Substitutions in a minibinder against UPF0235 protein I41_22830

The target is UPF0235 protein I41_22830, from Pirellulales.

Target sequence: MTPLESHPQGAVIRVKARPGARRNALAGHHDGALRVDVTAAPEKGKANDAIIVLLAKSFGIAKSSIELISSPANPQKRFLLAGVDLAAVEKRLSELL

Starting binder sequence: SKEEEEAIKKGQALVKSFAKRVKSEGEDAVADELVAEFQKETGMSEEDAAMMLGFIAFELGADAKGEDKKNYAKLMKALRRKEEALEALEALQ

The two are predicted to dock like this:
């Protein structure tokens, strides 16, 4: 099951955020979502920002092209990757994992 | 969604209340009861409940100070262990 799905504006990636990790990192995928480890957040909201940074670097796209479209407090997160081609991001994801 | 926001609000209230019990009852026992109560109120699977409550505890801990911060951190770690154990059991199936 792929974490990625088509969206009219690009693609959506499903993420399961796992807090308390030693580093921010892509940690594989499970049950149709990309698992993302996040470090302790010294401030509210920093975990979501860290995930956006990691996704931007991982897919080679601008941070401004990534939008959290699910509730910020929900660890099961959906991010819109605006302006991307689904097939291209699926290929990139397979190379990263 | 409206249902997701309501579940988050319920989880926040429960985590705040249950975190106060960590010192006297232990974080693992508190986590077990917390997950059970959240499942009762939301209908979520045990794994999804542990995941959501763990992240809620994590974020509440970022805002907290003193003893509350310690309790949230212990509860988050207990909930993460519970989530990880449940994921491992699912993978065997």
């Amino acid at each position: 099951m792929t974490p990625l799905e088509s969206h009219p504006q690009g693609a959506v990636i499903r993420v399961k955020a796992r807090p308390g990790a030693r580093r921010n990192a892509l940690a594989g995928h499970h049950d149709g979502a990309l698992r993302v480890d996040v470090t302790a957040a010294p401030e509210k909201g920093k975990a979501n920002d860290a995930i956006i940074v990691l996704l931007a670097k991982s897919f080679g796209i601008a941070k401004s092209s990534i939008e959290l479209i699910s509730s910020p407090a929900n660890p099961q997160k959906r991010f819109l990757l605006a302006g991307v081609d689904l097939a291209a991001v699926e290929k990139r994801l397979s190379e990263l994992l | 969604s409206k249902e997701e926001e309501e579940a988050i609000k319920k989880g926040q209230a429960l985590v705040k209340s249950f975190a106060k019990r960590v010192k006297s009852e232990g974080e693992d026992a508190v986590a077990d009861e917390l997950v059970a109560e959240f499942q009762k109120e939301t209908g979520m699977s045990e794994e999804d409940a542990a995941m959501m409550l763990g992240f809620i505890a994590f974020e509440l801990g970022a805002d907290a100070k003193g003893e509350d911060k310690k309790n949230y951190a212990k509860l988050m770690k207990a909930l993460r262990r519970k989530e990880e154990a449940l994921e491992a059991l699912e993978a065997l199936q």

All structures and binding outcomes here are computed predictions, not measurements.

1. Following D48L/F55L, the binder is predicted to bind much more weakly than the starting design, our first baseline. In helix 3, binder Phe55 packs against target Ala17, Pro19, Ala47, Ala73, Pro75 and Lys77, whereas Asp48 only grazes target Gln76. The variant has no reliable pose. Losing the ring is a plausible cause, but neither substitution is isolated.

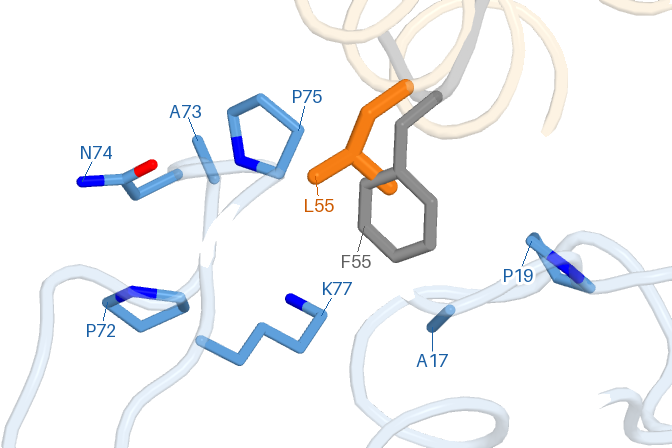
F55L near target Ala17, Pro19, Ala73 and Pro75, with the old side chain gray, the new one orange and target residues blue. Only one of the repeated predictions is pictured each time, with dashes for its possible hydrogen bonds; some don't hold up in repeat predictions, and the text doesn't count them.

2. With M52V, the modelled binder holds the target less firmly. Met52, in helix 3, rests against target Pro75. Short, branched valine may not reach it and is less suited to a helix, although no dependable pose shows this.

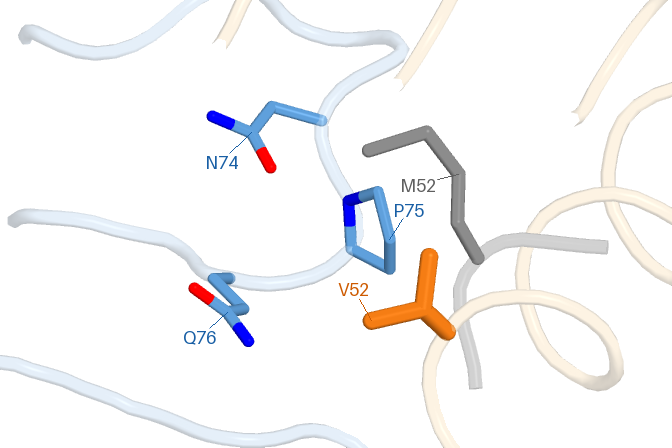
M52V beside target Asn74, Pro75 and Gln76.

3. Following E5Y/F55M, predicted binding is greatly reduced. Glu5, in helix 1, hydrogen-bonds to target Ser71, and flexible methionine lacks the flat face Phe55 offers the target's prolines. The variant cannot be placed with confidence, and either substitution could be responsible.

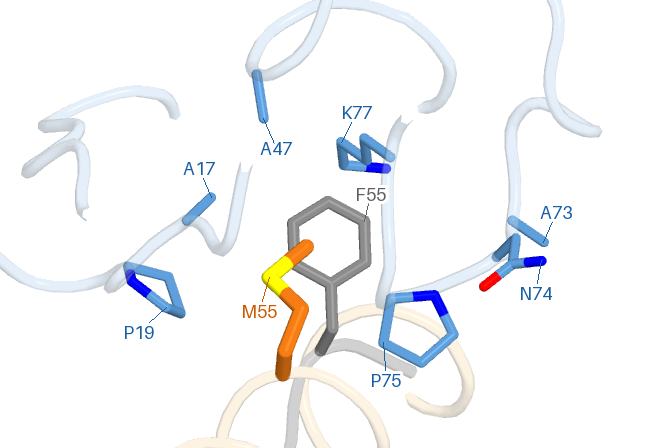
F55M among target Ala17, Pro19, Ala47 and Pro75.

4. Following F58L/E90L, the binder is expected to bind more weakly. Phe58, in helix 3, covers target Pro19, Thr39, Ala40 and Ala41, while Glu90, in helix 4, just brushes target His30. Leucine may cover the Phe58 patch less well, but the pose is uncertain and the two effects cannot be separated.

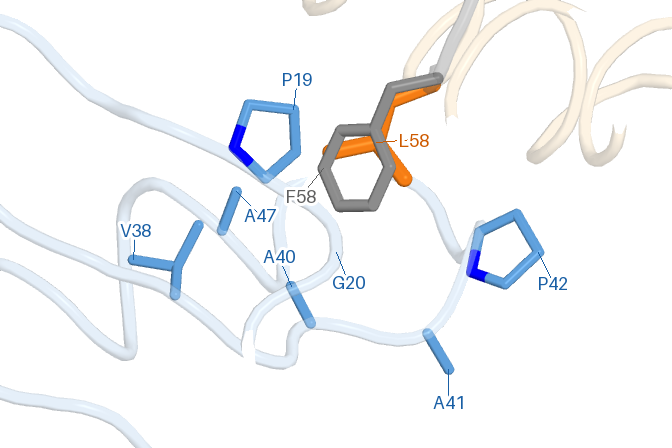
F58L near target Pro19, Val38, Ala40 and Pro42.

5. With A62G/E90M, the binder is predicted to hold the target more firmly. Ala62, in helix 3, lightly touches the target stretch from Ala41 to Lys44; Gly62 grazes only Pro42, and Met90 makes no lasting contact. Binder Glu47 now packs against target His30, and Phe58 against Pro42, though contacts with target Ala17, Pro19 and Ala40 are lost. Removing a methyl group may let the helix settle differently, but neither substitution can take sole credit. This variant becomes the baseline.

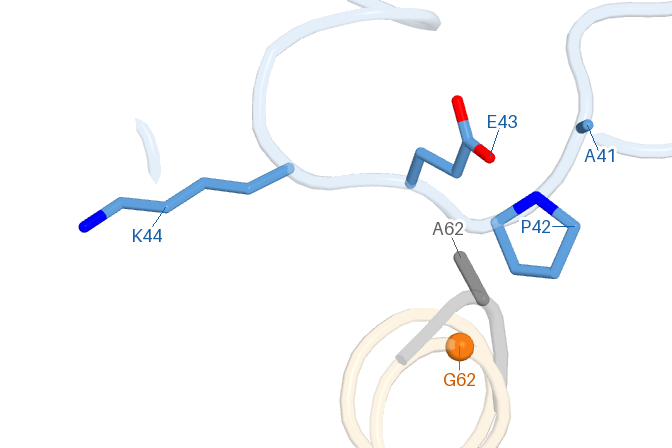
A62G beside target Ala41, Pro42, Glu43 and Lys44.

6. Following E83D, computed binding is reduced. At this helix 4 position, both glutamate and the shorter aspartate form a salt bridge with target Arg35. The binder even gains packing against target Pro19, Ala47 and Asn74, so the contacts do not explain the decline.

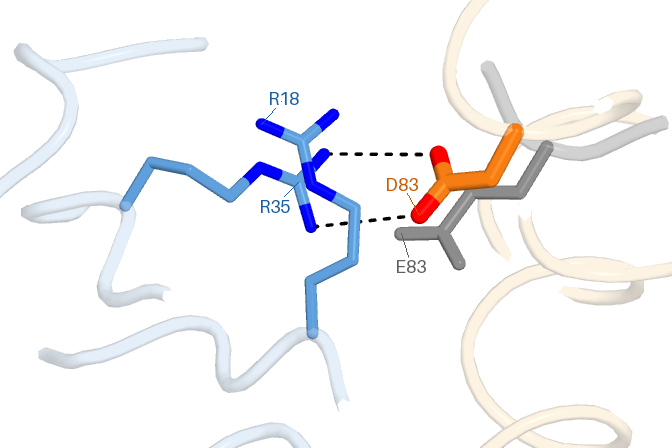
E83D near target Arg18 and Arg35.

7. Following F55I, the binder is predicted to bind far more weakly, with no reliable pose. The baseline's Phe55 lies against target Pro19, Ala73, Pro75 and Lys77. This substitution comes alone, so it suggests that hydrophobicity is not enough: like leucine and methionine, isoleucine lacks a broad aromatic face.

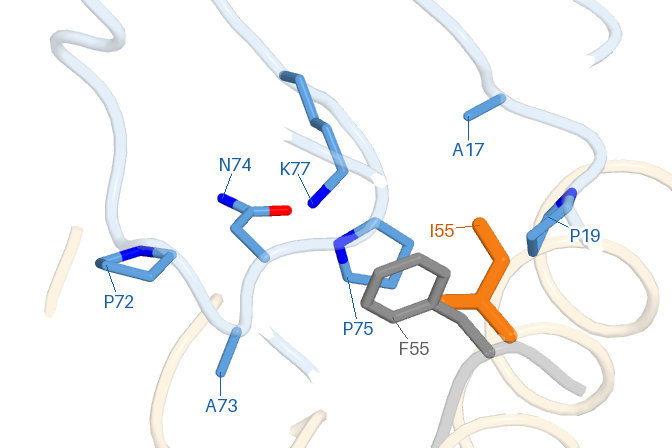
F55I among target Pro19, Ala73, Pro75 and Lys77.

8. With R80E, the modelled binder holds the target much less firmly and has no convincing placement. Arg80, in helix 4, packs against target Arg18 and hydrogen-bonds to the backbone of target Pro19. Glutamate might seem a natural partner for Arg18, but it is shorter and cannot donate that hydrogen bond, which probably matters more.

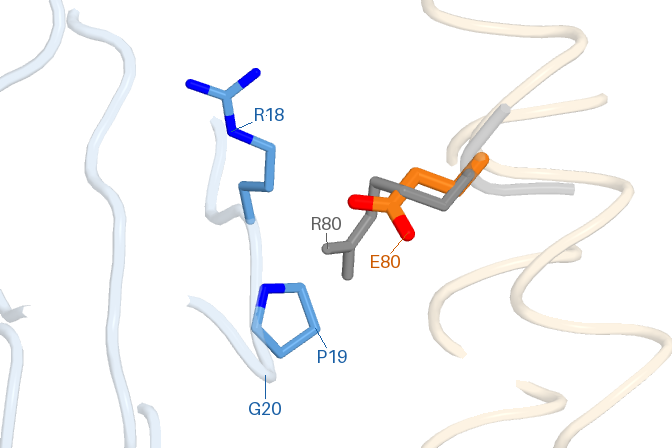
R80E beside target Arg18, Pro19 and Gly20.

9. Following E83Y, predicted binding is sharply reduced, and the pose becomes uncertain. Tyrosine cannot keep the salt bridge from Glu83 to target Arg35. Both the lost charge and the added bulk may contribute.

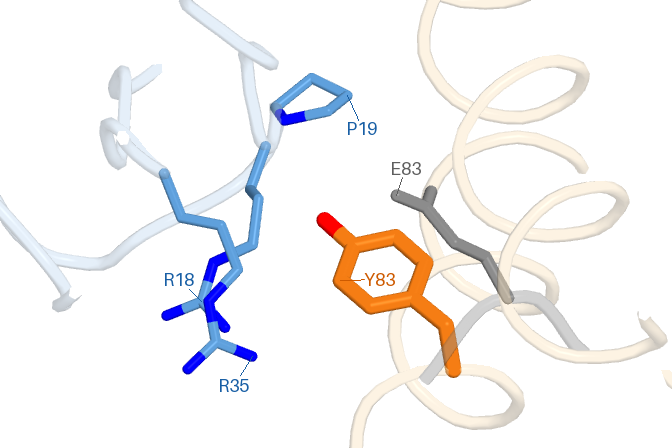
E83Y near target Arg18, Pro19 and Arg35.

10. Following I8Y, the binder is expected to bind much more weakly. Ile8, in helix 1, makes a small nonpolar contact with target Ala73. A large ring with a polar tip may not fit there, though no trustworthy pose is available to confirm a clash.

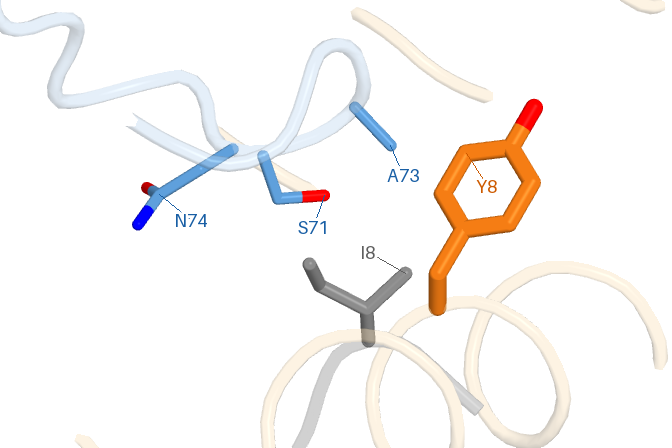
I8Y near target Ser71, Ala73 and Asn74.

11. With E84N, the binder is predicted to hold the target less firmly. Glu84, in helix 4, forms a salt bridge with target Arg18, which the shorter, neutral Asn84 scarcely reaches. The missing charge pair is the likely cause.

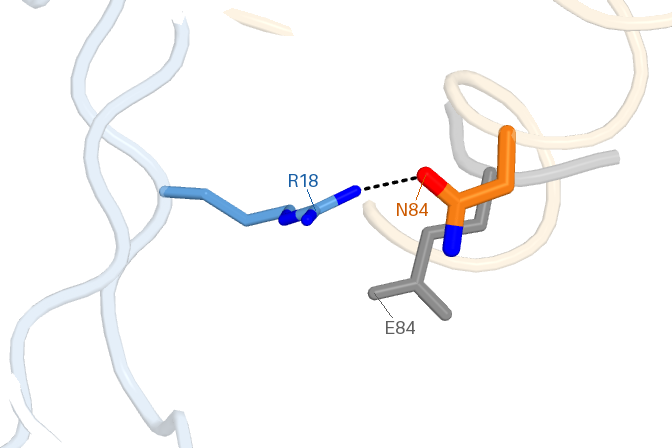
E84N beside target Arg18.

12. Following E87L, computed binding is reduced. Leu87, in helix 4, preserves the packing of Glu87 against target His30 but gives up its salt bridge with target Arg35. Binder Glu47 also loses its hold on His30. A new salt bridge from binder Asp48 to target Lys16 apparently does not compensate.

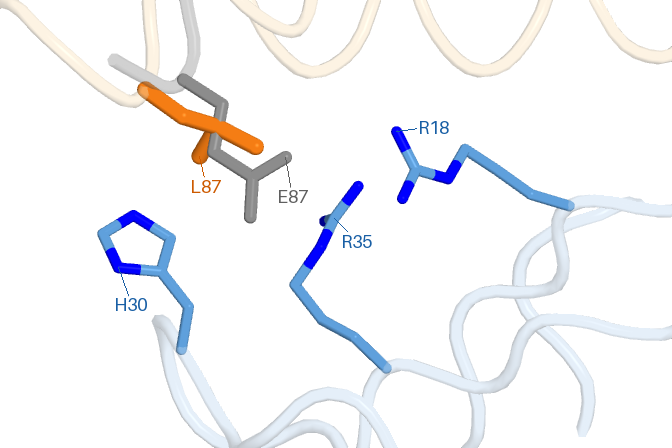
E87L near target Arg18, His30 and Arg35.

13. Following F55W, the binder is predicted to bind more strongly. Trp55 keeps the contacts with target Pro19, Ala73, Pro75 and Lys77 and adds Ala17 and Ala47, while binder Asp48 gains a hydrogen bond to target Gln76. The larger ring system probably fills this mostly nonpolar site better, consistent with the poor showing of all three nonaromatic replacements. This variant is the new baseline.

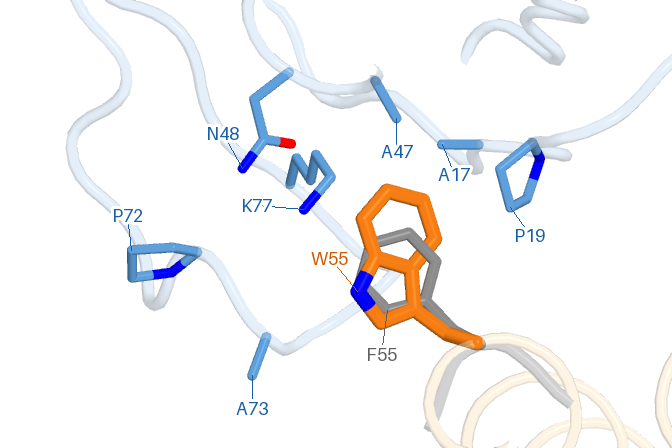
F55W among target Ala17, Pro19, Ala47, Ala73 and Lys77.

14. With E83D, now alongside Trp55, the modelled binder holds the target far more firmly. Glu83 pairs only with target Arg35, whereas Asp83 bridges to both Arg18 and Arg35 and packs against Arg18. Binder Glu84 loses its own bridge to Arg18, but Trp55 and Phe58 both gain contact with target Val38. The same substitution was unfavorable in variant 6, and only position 55 differs, so the shorter acid may help only when tryptophan seats the binder suitably. E83D is carried into the baseline.

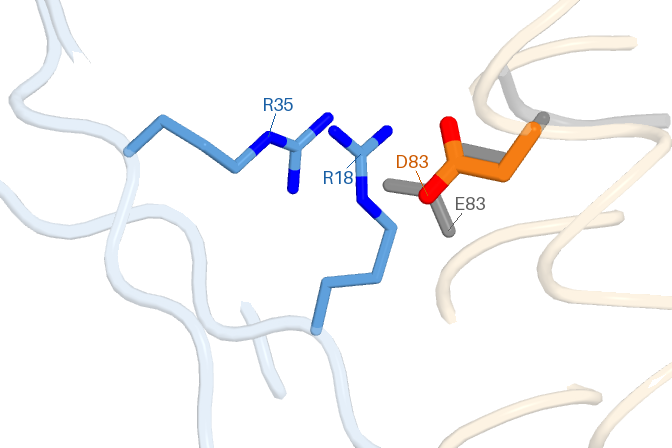
E83D with target Arg18 and Arg35.

15. Following E47Y/E87D, predicted binding is greatly reduced. In helix 3, Tyr47 packs against target Lys16 and His30 but loses the hydrogen bond Glu47 makes to His30. Asp87 retains both of Glu87's salt bridges, to target Arg18 and Arg35, and adds a hydrogen bond to His30. These contacts do not account for so large a drop, and neither substitution is tested alone.

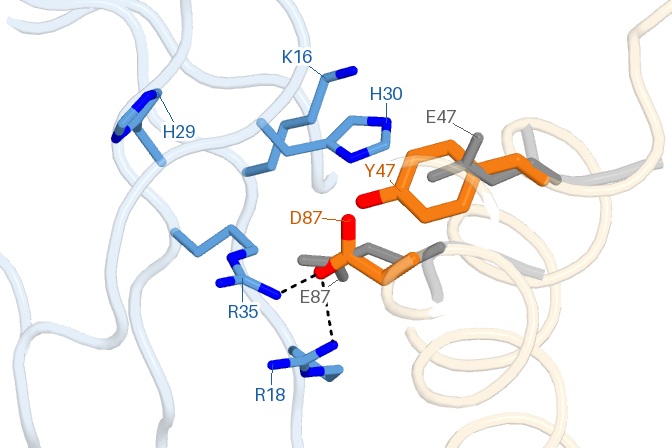
E47Y/E87D near target Lys16, Arg18, His30 and Arg35.

16. Following M52Y, the binder is expected to bind about as strongly as before. Tyr52 keeps methionine's contact with target Pro75 and adds packing and hydrogen bonds to target Asn74 and Gln76. However, binder Ile8 and Trp55 both lose target Ala73, so gains and losses may cancel. The baseline keeps Met52.

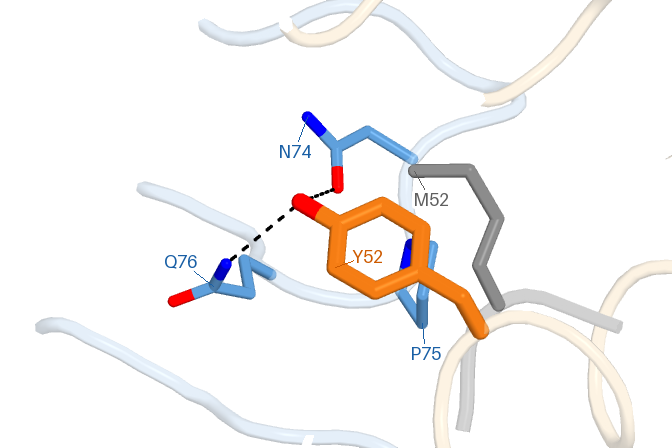
M52Y beside target Asn74, Pro75 and Gln76.

17. With R80K, the binder is predicted to hold the target much less firmly. The baseline's Arg80 packs along target Arg18 through Ala21, hydrogen-bonds to the backbone of Arg18 and Pro19, and forms a salt bridge with target Asp37. Lys80 still bonds to the backbone, at Pro19 and Gly20, but packs only against Arg18 and loses Asp37. Charge alone seems insufficient: arginine's flat guanidinium group can serve several partners at once.

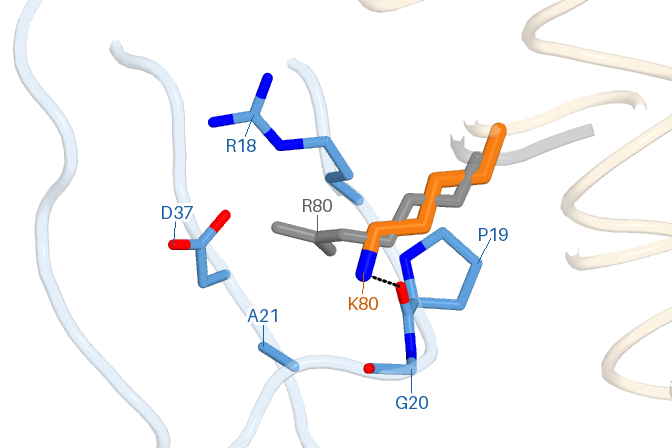
R80K near target Arg18, Pro19, Gly20, Ala21 and Asp37.

The best design overall is variant 14, carrying F55W/A62G/E83D/E90M. It is predicted to bind far more strongly than the starting design, with a confidently modelled interface.

Final binder sequence: SKEEEEAIKKGQALVKSFAKRVKSEGEDAVADELVAEFQKETGMSEEDAAMMLGWIAFELGGDAKGEDKKNYAKLMKALRRKDEALEALMALQ

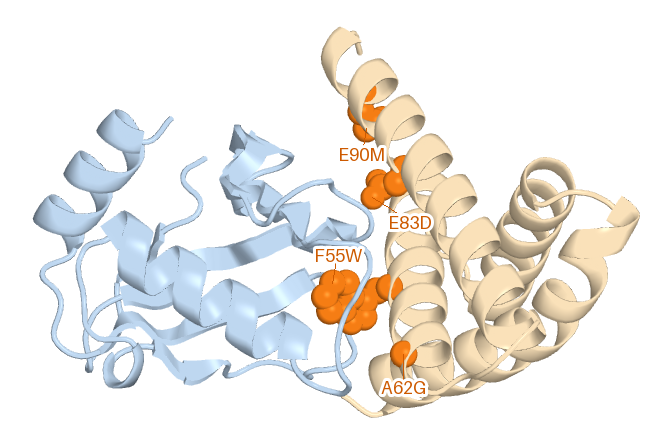
The final complex, with the target pale blue, the binder pale orange and side chains that differ from the start as orange spheres.

The predictions favor a large aromatic at binder position 55, tryptophan above phenylalanine, against the target surface formed by Ala17, Pro19, Val38, Ala47, Ala73 and Pro75. Around it, the best binder keeps Phe58 near target Pro19 and Pro42, a long side chain at 52 against target Pro75, and Ile8 against target Ala73. Gly62 and Met90 are supported only as a pair.

On the polar side, the predictions favor binder Arg80 along the target's Arg18 to Ala21 stretch, with acids at binder positions 83, 84 and 87 facing target Arg18 and Arg35. Aspartate is preferred at 83 only in combination with Trp55. They disfavor nonaromatic residues at 55, valine at 52, tyrosine at 8, lysine or glutamate at 80, and neutral replacements for the three acids.